Designing a minibinder against an ASCH domain-containing protein

How does a small protein cover aromatic rings and satisfy acidic side chains with the same face? This site on an ASCH domain-containing protein presents both. The target's Trp55 and Tyr56 lie on a strand, while its Asp64, Glu66 and Asp69 form an acidic patch nearby. Burying rings is generally favorable, but taking water away from a charge is costly unless a partner replaces it.

Target sequence: MSNALPELKLTNANFELALKGRKLTSVRLGHKDIAPGLCELVNVETDQKKTINIWYVNRCLLSDLELNDARLDGFNTVEDLKAELRRCYRRFIEDREPVTQVHFDLVADEKVA

Starting binder: QYMILISAKGNEFEVDSEMIIDRIMRQVRKYGRPAEEIIKEMNISEESKKILIEAYKEKEREELLKKLQ

Predicted complex (target, then binder):
Amino acid sequence: MSNALPELKLTNANFELALKGRKLTSVRLGHKDIAPGLCELVNVETDQKKTINIWYVNRCLLSDLELNDARLDGFNTVEDLKAELRRCYRRFIEDREPVTQVHFDLVADEKVA
Amino acid sequence: QYMILISAKGNEFEVDSEMIIDRIMRQVRKYGRPAEEIIKEMNISEESKKILIEAYKEKEREELLKKLQ
Repeated sequence: MSNALPELKLTNANFELALKGRKLTSVRLGHKDIAPGLCELVNVETDQKKTINIWYVNRCLLSDLELNDARLDGFNTVEDLKAELRRCYRRFIEDREPVTQVHFDLVADEKVA
Repeated sequence: QYMILISAKGNEFEVDSEMIIDRIMRQVRKYGRPAEEIIKEMNISEESKKILIEAYKEKEREELLKKLQ
């Protein structure tokens, strides 16, 4: 039986932060249809993959994210997080825009990525 | 402030208790969702859910006590 895991795609820089344990969330624009469960983290630049557990999915507004949220996402400030989102999506992003904050952890497995 | 050990299907990981509890409290206050519903939806063990519920209740009690001062 094929049970392909859903994928969560990251840039190489963010993928490496996740592997190091410095990035424990991923923030996506919009209220995405992402559910808790096993997922495959994919480095879009190298095609490297790592199994993760999405253990909590928080749907909120960009304005709801605070300093601790930014640090979980790998940034020093909320402003840095917002700047990265603007760069990634290449448009102006208002504070009232819906976002999906995905909380994940690396799966401890014999096949370490 | 301390880290809580959480488990899900044989994986164990640590979460900053203040961070996750504050996030849950924001959801309760702003969107009216009971904390237990939020925690029930998490993909973590039932024991871990109990740990988070107890941590939430302790923080809630601490906040109430601060208002009494």

Every structure here is modelled, and every verdict on binding is a prediction drawn from it rather than a measurement. Each trial edits the parent, meaning the best binder so far, and is compared with it.

What happens if rings meet rings, through I38F and I44F? The binder's Ile38, in its second helix, rests against the target's Tyr56, and Ile44, in the following loop, against Trp55. The pair is predicted to diminish binding. No reliable bound arrangement emerges; the phenylalanines may be too bulky, though neither can be blamed alone.

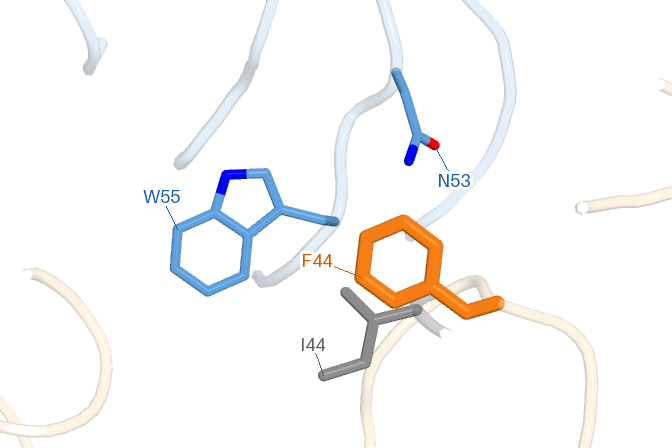
The I44F edit is shown near Asn53 and Trp55, with the old side chain gray, the new one orange and the target's residues blue. Only one of the repeated predictions is pictured each time, with dashes for its possible hydrogen bonds; the discussion ignores those that don't recur across predictions.

How do Y31R and E41F fare? Tyr31, in the binder's first helix, hydrogen-bonds to the target's Asp64, while Glu41, in the second, only grazes the target's Pro36. These edits are predicted to diminish binding sharply, and the binder's placement becomes uncertain. Arginine complements an aspartate in charge, but it may not reproduce a hydrogen bond held in place by a rigid ring. The new phenylalanine could also contribute.

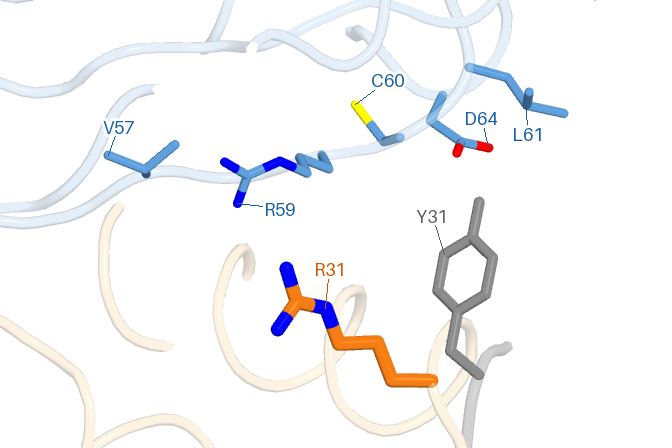
Y31R is laid onto the parent's pose near the target's Arg59, Cys60 and Asp64.

What about Q27F alone? Gln27, in the binder's first helix, hydrogen-bonds to the target's Asn58. The prediction is diminished binding. There is no dependable complex to inspect, but phenylalanine cannot make that bond and probably puts bulk where a polar partner fits better.

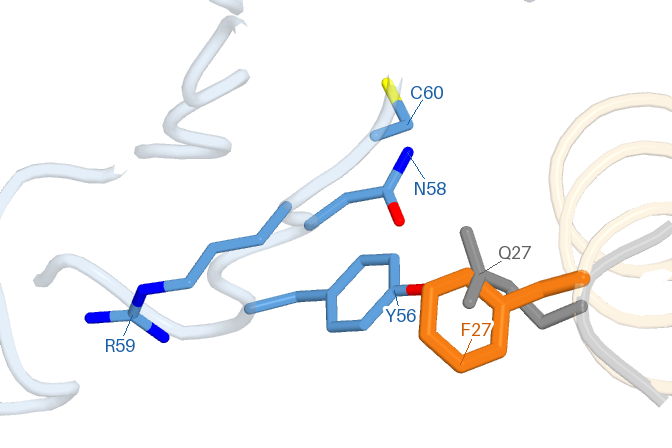
Q27F is overlaid on the parent's pose beside the target's Tyr56, Asn58 and Arg59.

Does an edit as mild as M42L matter? The binder's loop residue Met42 lies against both Trp55 and Tyr56 of the target. Leucine is predicted to diminish binding, and the model settles on no clear placement. Both residues are hydrophobic, so shape is the likely issue: an unbranched, flexible methionine can follow ring surfaces that a forked leucine may miss.

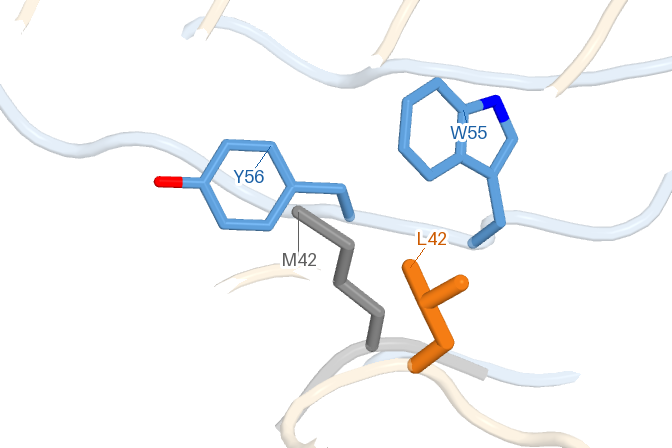
M42L appears with the target's Trp55 and Tyr56.

Suppose N11V, M19V and R23Y come together: what follows? Asn11, on the binder's second strand, brushes the target's Val107 and Ala108. In the first helix, Met19 touches the target's Leu72, and Arg23 leans on Tyr56 while forming a salt bridge with Asp69. The combination is predicted to diminish binding. Its contacts cannot be read with confidence, though losing the positive charge opposite Asp69 is a plausible cost.

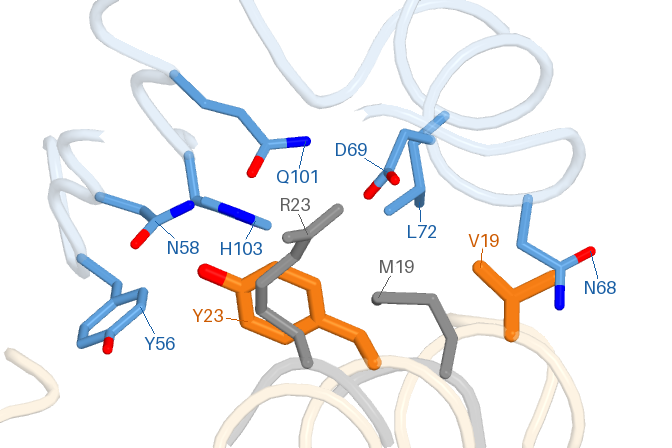
R23Y and M19V are shown with target residues including Tyr56, Asp69 and Leu72.

And what of R23P with M42V? The binder's Arg23 meets the target's Tyr56 and Asp69, and its Met42 spans Trp55 and Tyr56. Binding is predicted to diminish, with no trustworthy docking. Proline lacks the backbone hydrogen that a helix uses, and valine has less reach than methionine, so either could be responsible.

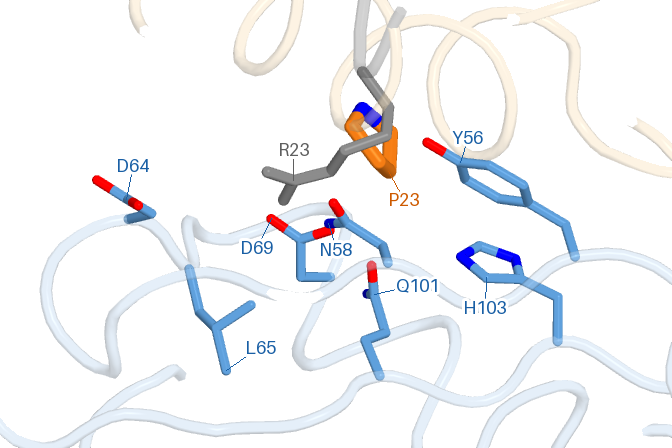
R23P is shown near the target's Tyr56, Asp64 and Asp69.

Where do D16P, R23N and I44V lead? Asp16, on the binder's second strand, has no lasting target contact, Arg23 has its partners Tyr56 and Asp69, and Ile44 touches Trp55. This set is predicted to boost binding, and all three edits pass into the new parent. Pro16 now nestles against the target's Leu24 and Leu72. Asn23 stays against Tyr56 and hydrogen-bonds to it, Asp69 and Gln101, while Val44 keeps hold of Trp55. Elsewhere the binder's Ile6 reaches Trp55 and its Ile20 leaves Tyr56. Trading an idle charge for nonpolar contact plausibly helps, but the credit cannot be divided.

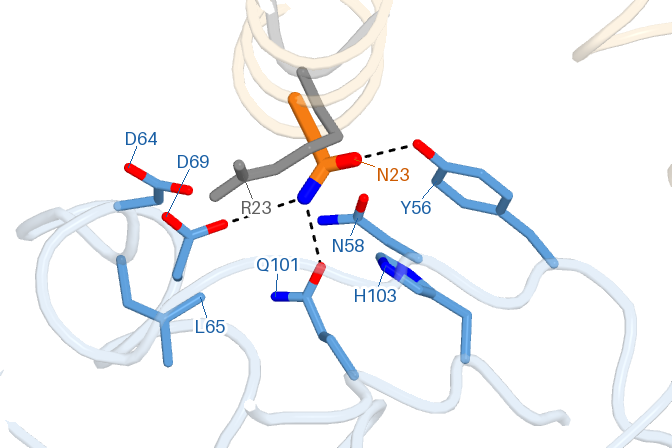
R23N is drawn with the target's Tyr56, Asp69 and Gln101.

What do I20F and V44F do to this parent? The binder's Ile20, in the first helix, and Val44 both sit against the target's Trp55. A steep drop in binding is predicted, and no convincing complex forms. Both variants carrying Phe44 have lost ground, which suggests limited room around the tryptophan, although each had a second edit.

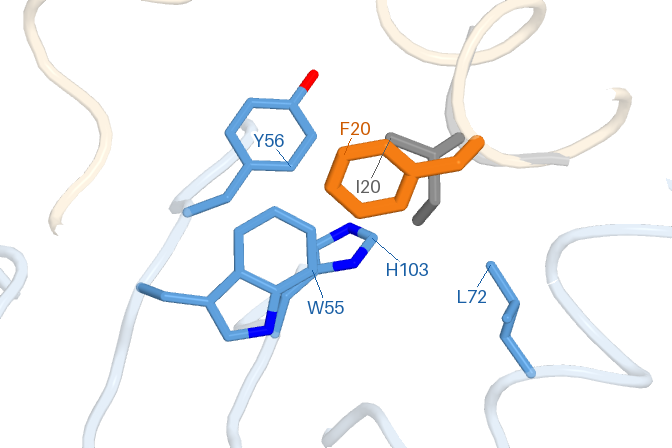
I20F is superimposed on the parent's pose near the target's Trp55, Tyr56, Leu72 and His103.

How about two conservative edits, N23Q and M42L? The binder's Asn23 hydrogen-bonds to the target's Tyr56, Asp69 and Gln101, and Met42 covers Trp55 and Tyr56. Together they are predicted to diminish binding greatly, leaving the binder without a well-defined position. M42L was unfavorable alone, and glutamine's extra carbon may also carry the amide past its partners.

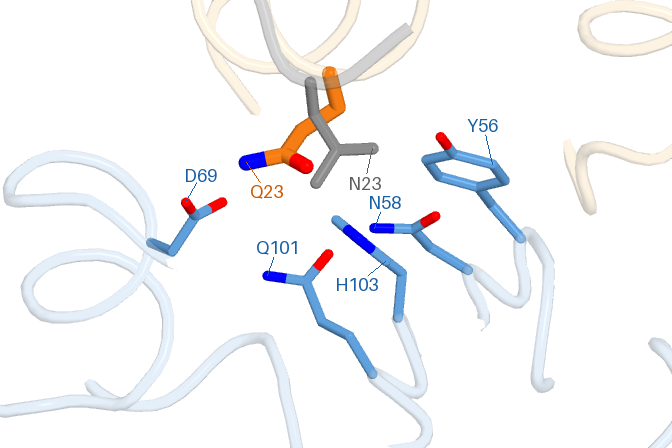
N23Q is laid onto the parent's pose among the target's Tyr56, Asp69 and Gln101.

What would you expect from K9L, R26D and M42L? Lys9, in a binder loop, has no steady partner, and Met42 lies on the target's Trp55 and Tyr56. Arg26, in the first helix, hydrogen-bonds to the backbone of the target's Asp64, touches Glu66 and pairs with Asp69. The trio is predicted to diminish binding severely. The bound geometry is unresolved, but an aspartate facing the acidic patch should be repelled, on top of any cost from Leu42.

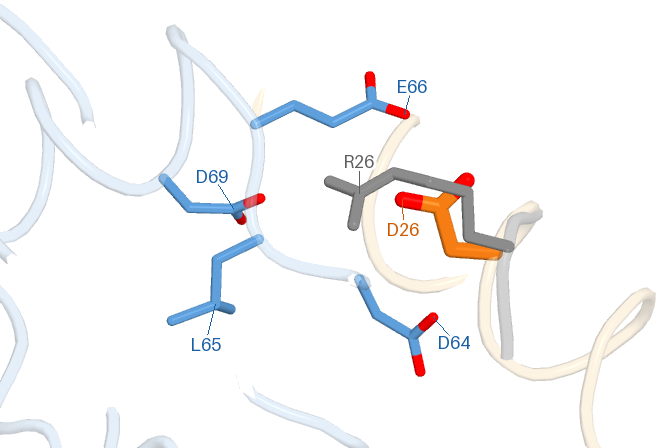
R26D is overlaid on the parent's pose by the target's Asp64, Glu66 and Asp69.

What if M19A cuts a side chain back to a methyl group? In this parent, Met19 contacts Asn68, Arg71 and Leu72 on a target helix. The edit is predicted to boost binding strongly and is carried forward. Ala19 still touches Asn68 and Leu72 but gives up Arg71, and the binder's Leu5 replaces Ile6 against Trp55. Because the edit stands alone, the gain belongs to it. Alanine favors helices and has no flexible chain to immobilize, and it may let the two helices sit together more comfortably.

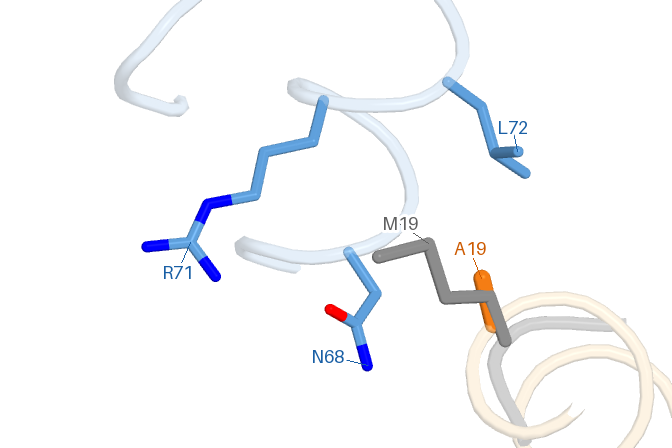
M19A is shown facing the target's Asn68, Arg71 and Leu72.

Does moving a branch point, as in I20L, change anything? The binder's Ile20 rests on the target's Trp55. The isomer is predicted to diminish binding. Leu20 still meets Trp55, but the binder's Asn23 loses its hydrogen bond and packing with Tyr56, which now bonds to Gln27. The binder's Ile6 also displaces Leu5 at Trp55, and its Tyr31 settles against Asp64. The new contacts apparently fail to repay those lost.

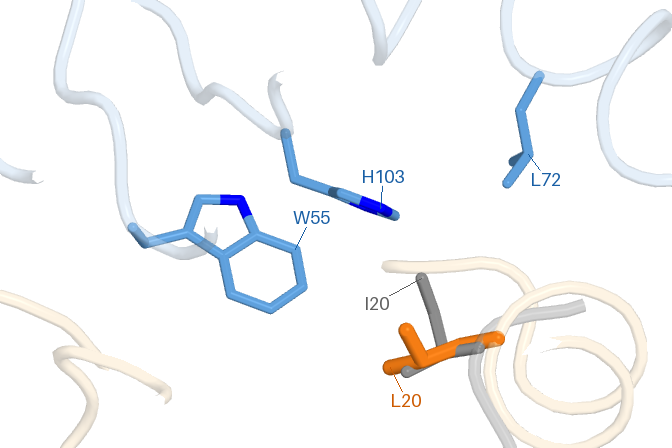
I20L appears beside the target's Trp55, Leu72 and His103.

What comes of combining N23Q, Q27L and M42L? The binder's Asn23 bonds to the target's Tyr56, Asp69 and Gln101, Gln27 touches and bonds to Asn58, and Met42 lies across Trp55 and Tyr56. Predicted binding falls a long way, and no credible placement remains. Like phenylalanine earlier, leucine at position 27 cannot hydrogen-bond through its side chain, though the other two edits already fared very poorly without it.

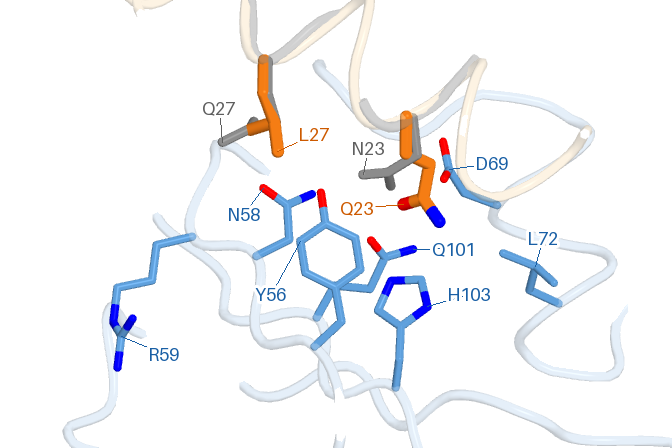
N23Q and Q27L are set onto the parent's pose near the target's Tyr56, Asn58, Asp69 and Gln101.

How does the parent respond to F13L, E18S and D22A? Phe13, on the binder's second strand, presses against the target's Trp55 and Asp105. In the first helix, Glu18 skims the target's Asn68 and Asp22 has no consistent contact. These edits are predicted to diminish binding markedly. Each new residue has much the same contacts as the old one, so the edited sites do not explain the result. Elsewhere, however, the binder's Leu5 leaves Trp55, Pro16 leaves Leu24, and Asn23 loses its bond to Asp69, suggesting a shift in how the binder sits.

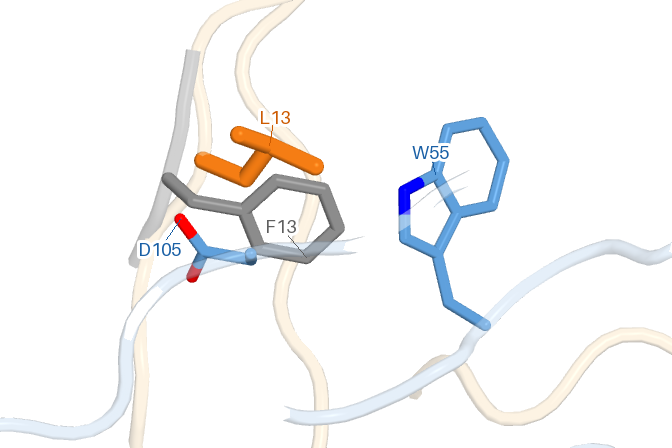
F13L is drawn with the target's Trp55 and Asp105.

And if F13L comes instead with E18L and R26V? The binder's Phe13 and Glu18 start as just described, while Arg26 bonds to the backbone of the target's Asp64 and forms salt bridges with Glu66 and Asp69. Binding is predicted to diminish heavily, and the complex cannot be placed reliably. Valine can replace none of those polar interactions, and the loss of the ring at position 13 may add to the damage.

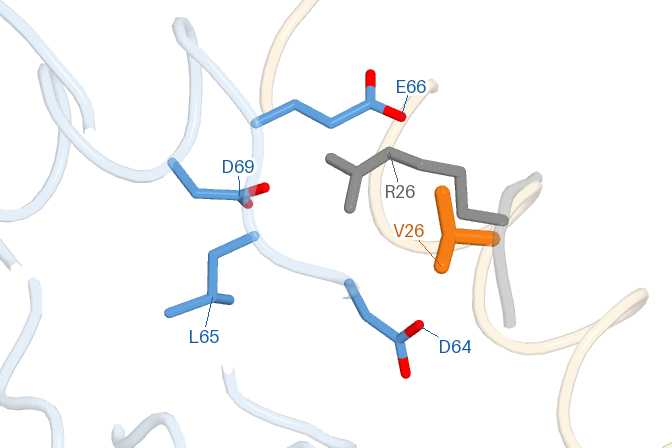
R26V is superimposed on the parent's pose near the target's Asp64, Glu66 and Asp69.

What do K9N and N23R bring? The binder's Lys9 makes no persistent contact, while Asn23 hydrogen-bonds to the target's Tyr56, Asp69 and Gln101. The pair is predicted to boost binding, and both edits are kept. Asn9 lightly brushes the target's Leu38 and Val107. Arg23 forms a salt bridge with Asp69 and bonds to the backbone of Asp64, taking over both roles from the binder's Arg26, which stays paired with Glu66. The binder's Asn43 also gains packing against Pro36 and Trp55. Another positive charge plausibly suits the acidic patch, so the earlier gain that included R23N may have come from its companion edits, though neither trial isolates position 23.

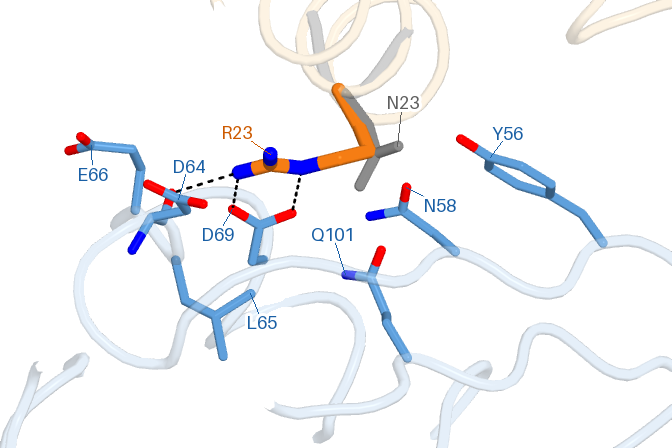
N23R is shown with target residues including Tyr56, Asp64, Glu66 and Asp69.

This variant is the best overall. It differs from the start by K9N, D16P, M19A and I44V, which together are predicted to boost binding greatly.

Final binder: QYMILISANGNEFEVPSEAIIDRIMRQVRKYGRPAEEIIKEMNVSEESKKILIEAYKEKEREELLKKLQ

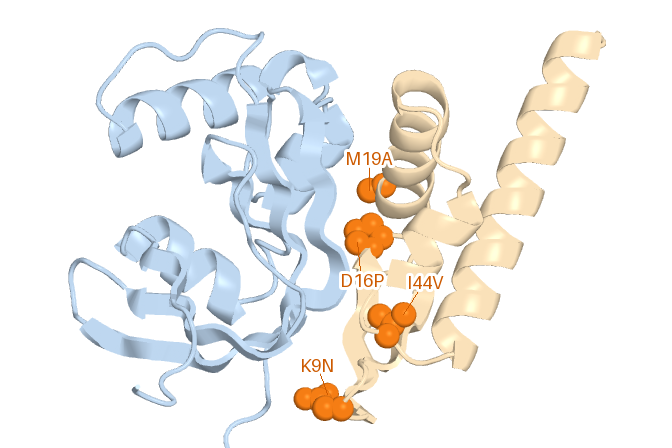
The whole final complex has the target in pale blue and the binder in pale orange, with side chains that differ from the start as orange spheres.

So what does this target want from a binder? Around its Trp55 and Tyr56, the predictions favor a closely fitted nonpolar cover, supplied by the binder's Leu5, Phe13, Ile20, Ile38, Met42 and Val44, with Asn43 bonding backbone to backbone with Trp55. Shape matters here, since single edits favor isoleucine at 20 and methionine at 42 over leucine. Near the target's Leu72, they favor compact residues: alanine at 19 and, with less direct evidence, proline at 16.

On the polar side, the predictions favor binder arginines at 23 and 26 facing the target's Asp69 and Glu66, with asparagine a workable alternative at 23. They also favor glutamine at 27 for Asn58 and tyrosine at 31 for Asp64, which the binder's unedited Lys30 pairs with as well. They disfavor nonpolar replacements for Gln27 and, judging only from combined edits, extra phenylalanines around the target's rings, leucine at 13, proline within the first helix, and an acidic or nonpolar residue at 26.